# Fitting a minibinder to a sigma factor

A surface that mixes aromatic and aliphatic side chains with charged ones poses a chemical problem: a binder must cover the oily parts without burying any charge that lacks a partner. The target here, an extracytoplasmic function alternative sigma factor from Alteromonadaceae, presents such a surface to a 73-residue, four-helix minibinder.

Target sequence: MPKIRQFEQLLEVDKSRLYAYIHAFVGDPSAADDIFQETCLTLWQEFDKFELGTNFSKWANVIAYYRIENFRRSNKRYQLGLSEDFLNEFSHNISVFESNRDNWEQKWRHLEHCRSLLSAPLKEVYQSFYLESLTAKQIATNTGRSVHAIRKVIHKIRTQLLACVNKKQQEASS

Starting binder: MSERIRRLLSRLFEVYRRFDGPESLQEVFADVYETADPSEREALRALFRYFRGRARRTGGSPREVFLLFAILN

This is the structural model for those sequences.
Amino acid sequence: MPKIRQFEQLLEVDKSRLYAYIHAFVGDPSAADDIFQETCLTLWQEFDKFELGTNFSKWANVIAYYRIENFRRSNKRYQLGLSEDFLNEFSHNISVFESNRDNWEQKWRHLEHCRSLLSAPLKEVYQSFYLESLTAKQIATNTGRSVHAIRKVIHKIRTQLLACVNKKQQEASS
Amino acid sequence: MSERIRRLLSRLFEVYRRFDGPESLQEVFADVYETADPSEREALRALFRYFRGRARRTGGSPREVFLLFAILN
């Protein structure tokens, strides 16, 4: 397999995490996008040094760390606020939290499926609260209901989605 | 394994799950931020941006991304 295709496959799996990682530590979105692109170019340029079969995400984090750190130093307000150890701790805990069992896209499909099973009244509140980012107070005003009633619906949505998503994960495991 | 990030995530999800608590992602983070030390505050800002970055790549809203994280913990 050509080296470029090996690289593209590894990057495609990891780039959503790498993108989020860089944006976590670079506040300006435009600068973060530039750093992401520069990091990807560096990963390609250094790919001959990457040992196939080892952890690509960990290797990519090392390269991203130096790009992030250089940017933060140049912008003075981030002198030495975050260490490499902290950035590795952050990445590790997020990786454990996101689980290796299912990839992020599969977990997202579980949520989408479970969302589709909500009753029509629950879907309306879900749309307003989660997708349109309205507050419970705004939804209450828009629907002529009390804020307390809307909060009860939001709680019911969370409870139903929790049960459904956990069931889908168990089915995927067995 | 360091417990600092995991503890902050647990505090965020605990606040998020309160029946009568803050509702927006910004309000949940602000609630935890008020009692956080400077190191924790920097971590919280990074977590907030991480969730937004994840949402952008997933095609979901930041609230949905945070909901999924909260459900799984």
């Amino acid at each position: 397999m050509p080296k470029i295709r090996q690289f593209e496959q590894l990057l495609e799996v990891d780039k959503s995490r790498l993108y989020a990682y860089i944006h976590a530590f670079v506040g300006d979105p435009s600068a973060a996008d530039d750093i992401f692109q520069e990091t990807c170019l560096t990963l390609w340029q250094e790919f001959d040094k990457f040992e196939l079969g080892t952890n690509f995400s960990k290797w990519a984090n090392v390269i991203a760390y130096y790009r992030i750190e250089n940017f933060r130093r140049s912008n003075k307000r981030y002198q030495l606020g975050l260490s490499e150890d902290f950035l590795n701790e952050f990445s590790h805990n997020i990786s454990v939290f996101e689980s290796n069992r299912d990839n992020w896209e599969q977990k997202w499909r579980h949520l989408e499926h479970c969302r589709s099973l909500l009753s029509a009244p629950l879907k309306e509140v879900y749309q307003s609260f989660y997708l349109e980012s309205l507050t419970a107070k705004q939804i209450a005003t828009n629907t002529g209901r009390s804020v307390h009633a809307i909060r009860k619906v939001i709680h019911k949505i969370r409870t139903q989605l929790l049960a459904c998503v956990n069931k889908k994960q168990q089915e995927a495991s067995s | 394994m360091s417990e600092r990030i995991r503890r902050l995530l647990s505090r965020l999800f605990e606040v998020y799950r309160r029946f009568d608590g803050p509702e927006s992602l910004q309000e949940v983070f602000a609630d935890v931020y008020e009692t956080a030390d400077p190191s924790e505050r920097e971590a919280l800002r990074a977590l907030f941006r991480y969730f937004r970055g994840r949402a952008r790549r997933t095609g979901g809203s930041p609230r949905e991304v945070f909901l999924l994280f909260a459900i799984l913990n």

All structures and outcomes below come from computation, not from measurement. Each mutant is built on, and compared with, the current lead, initially the starting binder.

## 1. Position 72

L to Y at position 72, in helix 4, leaves predicted binding about the same. The ring keeps leucine's contact with target K107, reaches V165 and Q169, and hydrogen-bonds to H110. Extra contacts need not bring a gain, and the substitution is not kept.

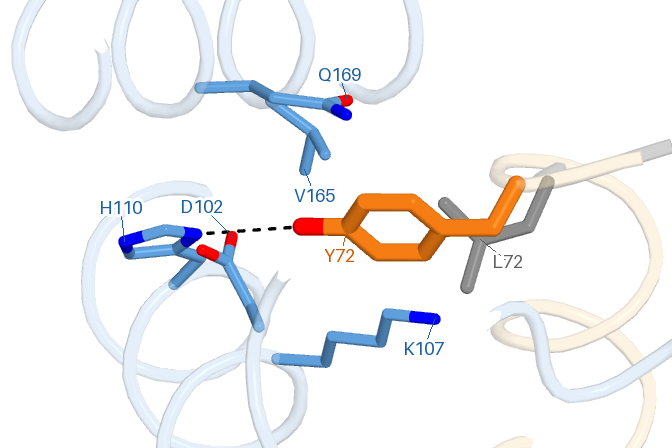
L to Y at position 72, old side chain gray and new orange, with target K107, H110, V165 and Q169 in blue. Each close-up shows one of several predicted models, with close polar atoms joined by dashes; the text counts only contacts that most of the models share.

## 2. Positions 47 and 50

L to I at position 47 with Y to E at position 50 is expected to reduce affinity greatly. Both original helix 3 residues touch target F90, and the tyrosine also meets A20, Y21 and I94 while hydrogen-bonding to E98. The mutant cannot be placed reliably. A carboxylate in this oily patch, beside another acid, is the likelier cause.

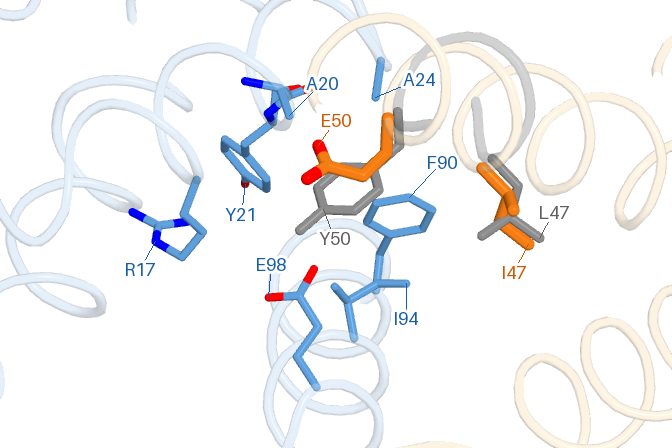
Y to E at position 50 and L to I at position 47, overlaid on the earlier pose near target Y21, F90 and E98.

## 3. Positions 57 and 73

Predicted affinity is essentially unchanged by R to Y at position 57 with N to I at position 73. In helix 3, tyrosine removes a positive charge near target K15 and still touches S16 and Y19. The terminal isoleucine stays against target F97. Hydrogen bonds lost elsewhere may offset any benefit, and the current lead stands.

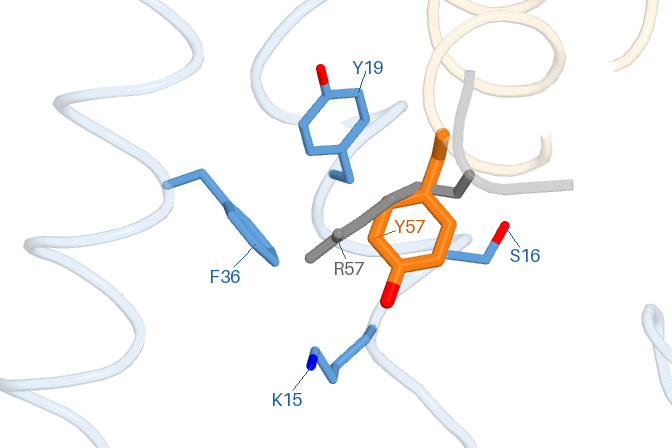
R to Y at position 57, beside target K15, S16 and Y19.

## 4. Positions 64 and 71

With E to Y at position 64 and I to V at position 71, the mutant is predicted to bind far worse. In helix 4, the glutamate forms a salt bridge with target R115 and a hydrogen bond with Y126, while the isoleucine meets L161, L162 and V165. No dependable pose emerges, so lost charge pairing and reduced packing both remain possible causes.

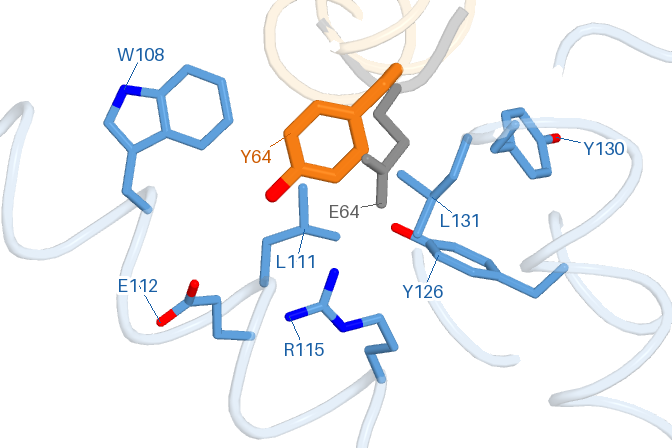
E to Y at position 64, among target W108, R115 and Y126.

## 5. Positions 19 and 54

F to G at position 19 plus R to H at position 54 is expected to reduce affinity. Glycine removes a loop side chain that lay against target H148, R151, K152 and H155. In helix 3, histidine hydrogen-bonds to target W104 but gives up arginine's salt bridge to E98. Either loss could matter.

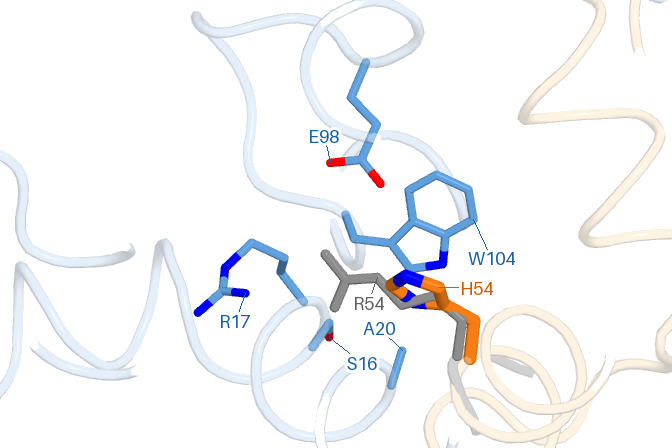
R to H at position 54, near target S16, E98 and W104.

## 6. Positions 2 and 20

The mutant combining S to Y at position 2 and D to E at position 20 is predicted to bind worse. Both sit in loops. Position 2 trades its hydrogen bond with target E89 for a backbone one with N93. The longer acid still touches target R151 but loses the salt bridge, suggesting that geometry matters as well as charge.

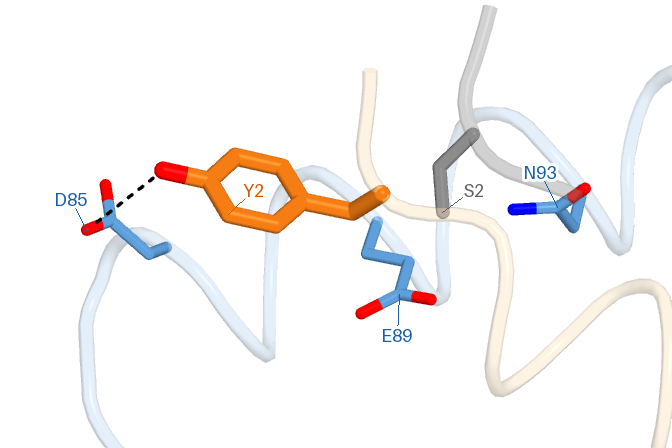
S to Y at position 2, near target D85, E89 and N93.

## 7. Positions 56 and 64

R to Q at position 56 with E to F at position 64 is expected to reduce affinity sharply. The original helix 3 arginine hydrogen-bonds to target Y19, but the mutant's placement is too uncertain to read. Phenylalanine cannot replace glutamate's polar bonds to target R115 and Y126, so suspicion again falls on position 64.

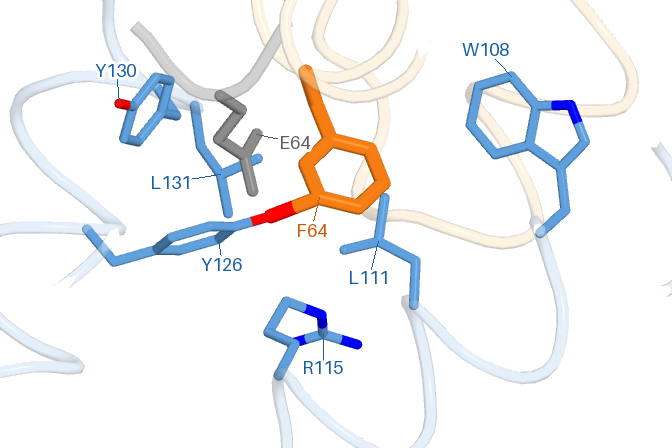
E to F at position 64, among target W108, R115 and Y126.

## 8. Position 23

With E to V at position 23 alone, the design is predicted to bind far better and becomes the current lead. This loop residue gives up a salt bridge with target R151 and a hydrogen bond to the A136 backbone, nestling instead among F129, R151, I154 and H155. Binder E27 now pairs with target R151. The gain plausibly comes from burying a small nonpolar group while a neighbour satisfies the charge.

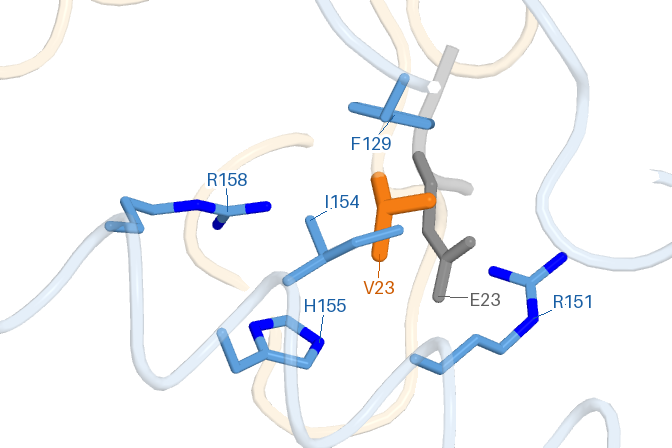
E to V at position 23, with the old binder overlaid on the new pose near target F129, R151, I154 and H155.

## 9. Positions 49 and 72

R to N at position 49 together with L to Y at position 72 is expected to enhance affinity, and both are carried forward. In helix 3, asparagine touches target H23 and A24, without arginine's hydrogen bond to the A24 backbone. The tyrosine keeps target K107, adds V165, and hydrogen-bonds to loop residues N100, R101 and D102, partly through backbone atoms. It made little difference alone in mutant 1, so credit belongs to the pair in this background.

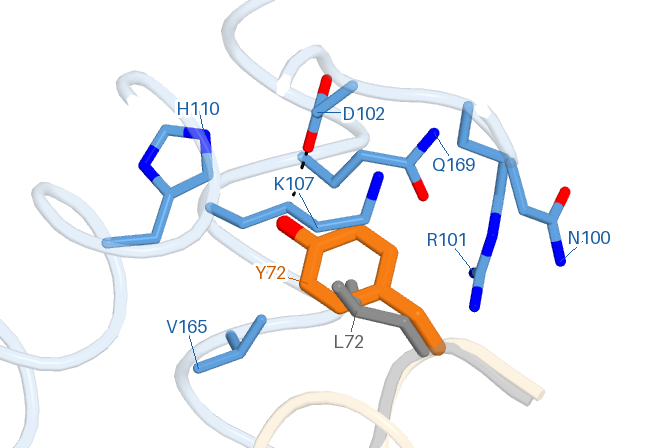
L to Y at position 72, beside target N100, R101, D102 and K107.

## 10. Positions 9 and 58

Predicted binding is much worse after L to V at position 9 and T to Y at position 58. Position 9, in helix 1, still touches target F97. In helix 3, tyrosine replaces threonine's hydrogen bond to target W104 with one to S16 and spreads over W104, E105 and W108. Crowding is possible, but the contacts do not clearly explain the drop.

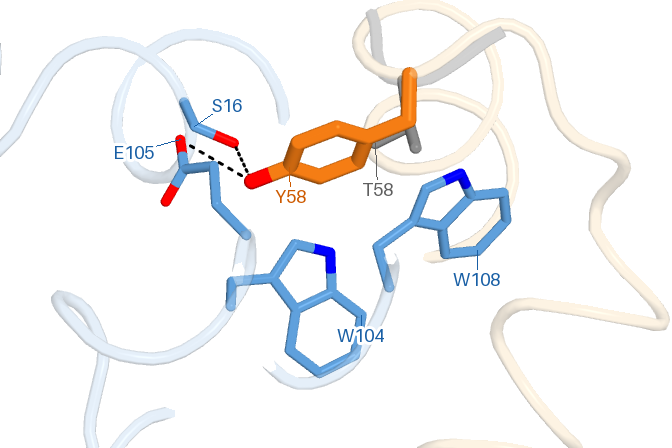
T to Y at position 58, near target S16, W104 and W108.

## 11. Positions 54 and 68

R to L at position 54 with L to H at position 68 is expected to reduce affinity greatly. Position 54 loses its salt bridge to target E98, its hydrogen bond to S16, and contact with R17 and W104. In helix 4, histidine retains target W108 and L111 but loses W104 and K107. Both charge pairing and nonpolar burial probably suffer.

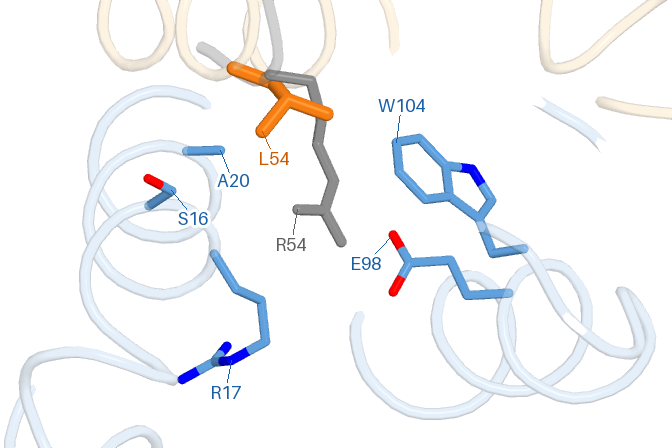
R to L at position 54, near target S16, A20, E98 and W104.

## 12. Positions 19 and 68

Given F to G at position 19 and L to H at position 68, the mutant is predicted to bind worse. Binder F19 has no persistent target contact in the current lead, and glycine adds a backbone hydrogen bond to target H155. Histidine keeps leucine's neighbours, so its polarity, or a floppier glycine loop, may be responsible.

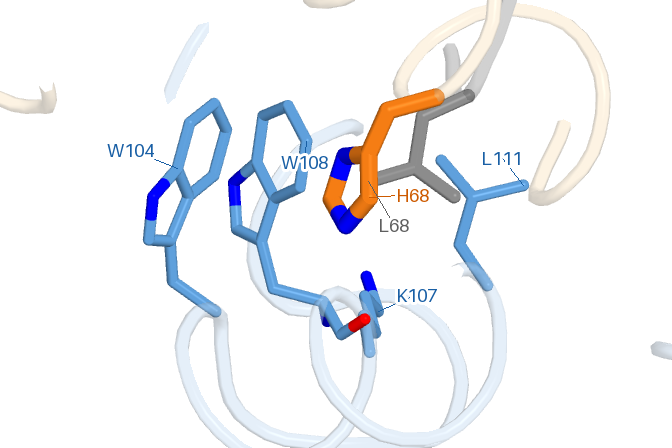
L to H at position 68, among target W104, K107, W108 and L111.

## 13. Positions 42 and 46

E to Q at position 42 and A to L at position 46, both in helix 3, are together expected to reduce affinity. Glutamine loses the salt bridge to target R72 and touches L82 instead. Leucine keeps target F25 and F90 but exchanges A24 for L82, while binder Y50 loses target F90. Lost charge or added bulk could explain this.

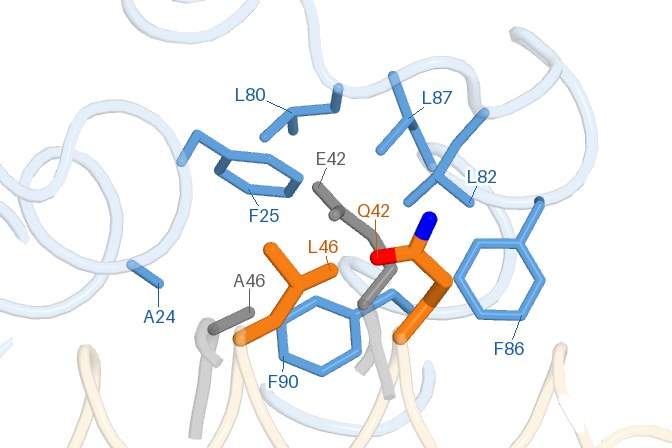
A to L at position 46 and E to Q at position 42, near target F25, L82 and F90.

## 14. Position 31

D to A at position 31 yields a mutant predicted to bind worse. Neither side chain at this helix 2 position consistently meets the target. Binder T58, I71 and Y72 lose hydrogen bonds across the interface, hinting at an indirect effect that local contacts cannot explain.

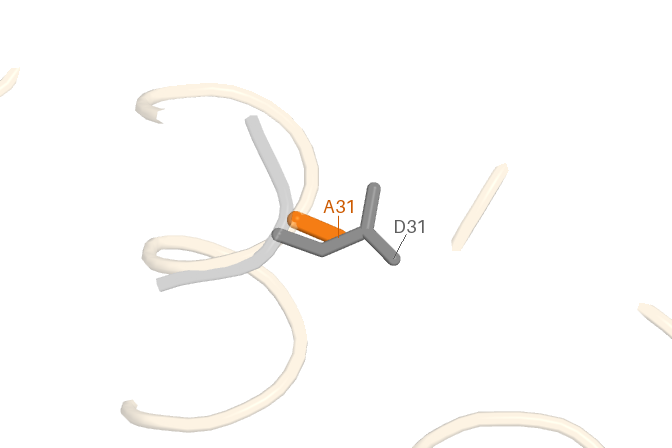
D to A at position 31, with no target residue near enough to draw.

## 15. Positions 46 and 68

A to L at position 46 combined with L to H at position 68 makes predicted binding far worse. The new leucine exchanges target A24 for L80, and binder E42 loses its salt bridge to target R72. Histidine remains against target W104 and W108. Excess bulk at one site and polarity at the other may add up.

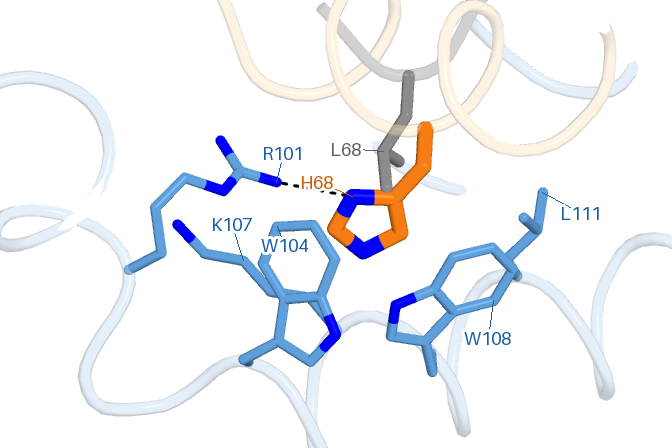
L to H at position 68, near target R101, W104, W108 and L111.

## 16. Position 69

F to D at position 69, in helix 4, is expected to reduce affinity greatly. The ring rests against target F97, E98 and W104, whereas aspartate touches only F97 and W104. A small acid probably covers these aromatics poorly, is costly to remove from water, and may be repelled by target E98.

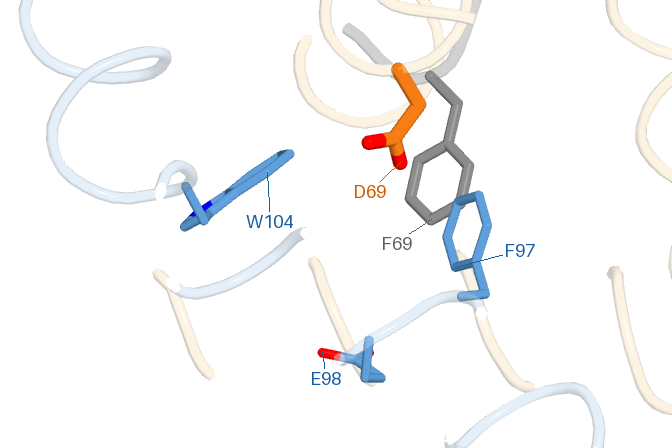
F to D at position 69, beside target F97, E98 and W104.

## 17. Positions 46 and 69

The mutant carrying A to L at position 46 and F to D at position 69 is predicted to bind far worse. Leucine again trades target A24 for L80, and aspartate again faces F97 and W104. The aspartate alone suffices for a large drop, so leucine's share is unclear.

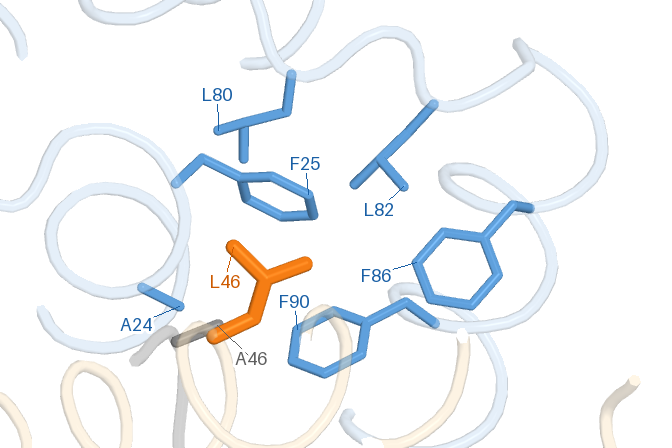
A to L at position 46, near target A24, F25, L80 and F90.

## What this target wants

The best design is mutant 9, predicted to bind far better than the start. It carries E to V at position 23, R to N at position 49 and L to Y at position 72.

Final binder: MSERIRRLLSRLFEVYRRFDGPVSLQEVFADVYETADPSEREALRALFNYFRGRARRTGGSPREVFLLFAIYN

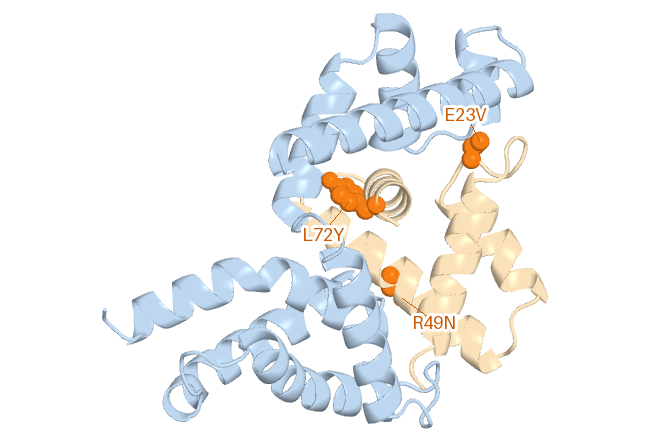
The final complex, with the target pale blue, the binder pale orange and the substituted side chains as orange spheres.

The predictions favor a nonpolar core on binder helices 3 and 4: aromatic Y50 against target Y21 and F90, aliphatic L68 against target W104 and W108, and aromatic F69 against target F97. Around it they favor matched charges, with binder R54 facing target E98 and binder E64 facing target R115. They also favor a small nonpolar residue at position 23 and, as a pair, asparagine at 49 and tyrosine at 72.

They disfavor acids at positions 50 and 69, aromatics at 64, histidine at 68, extra bulk at 46 and 58, and alanine at 31, although that position lies outside the interface. The evidence is cleanest at positions 23, 31 and 69, where single substitutions change the outcome. The other preferences are inferred from paired substitutions.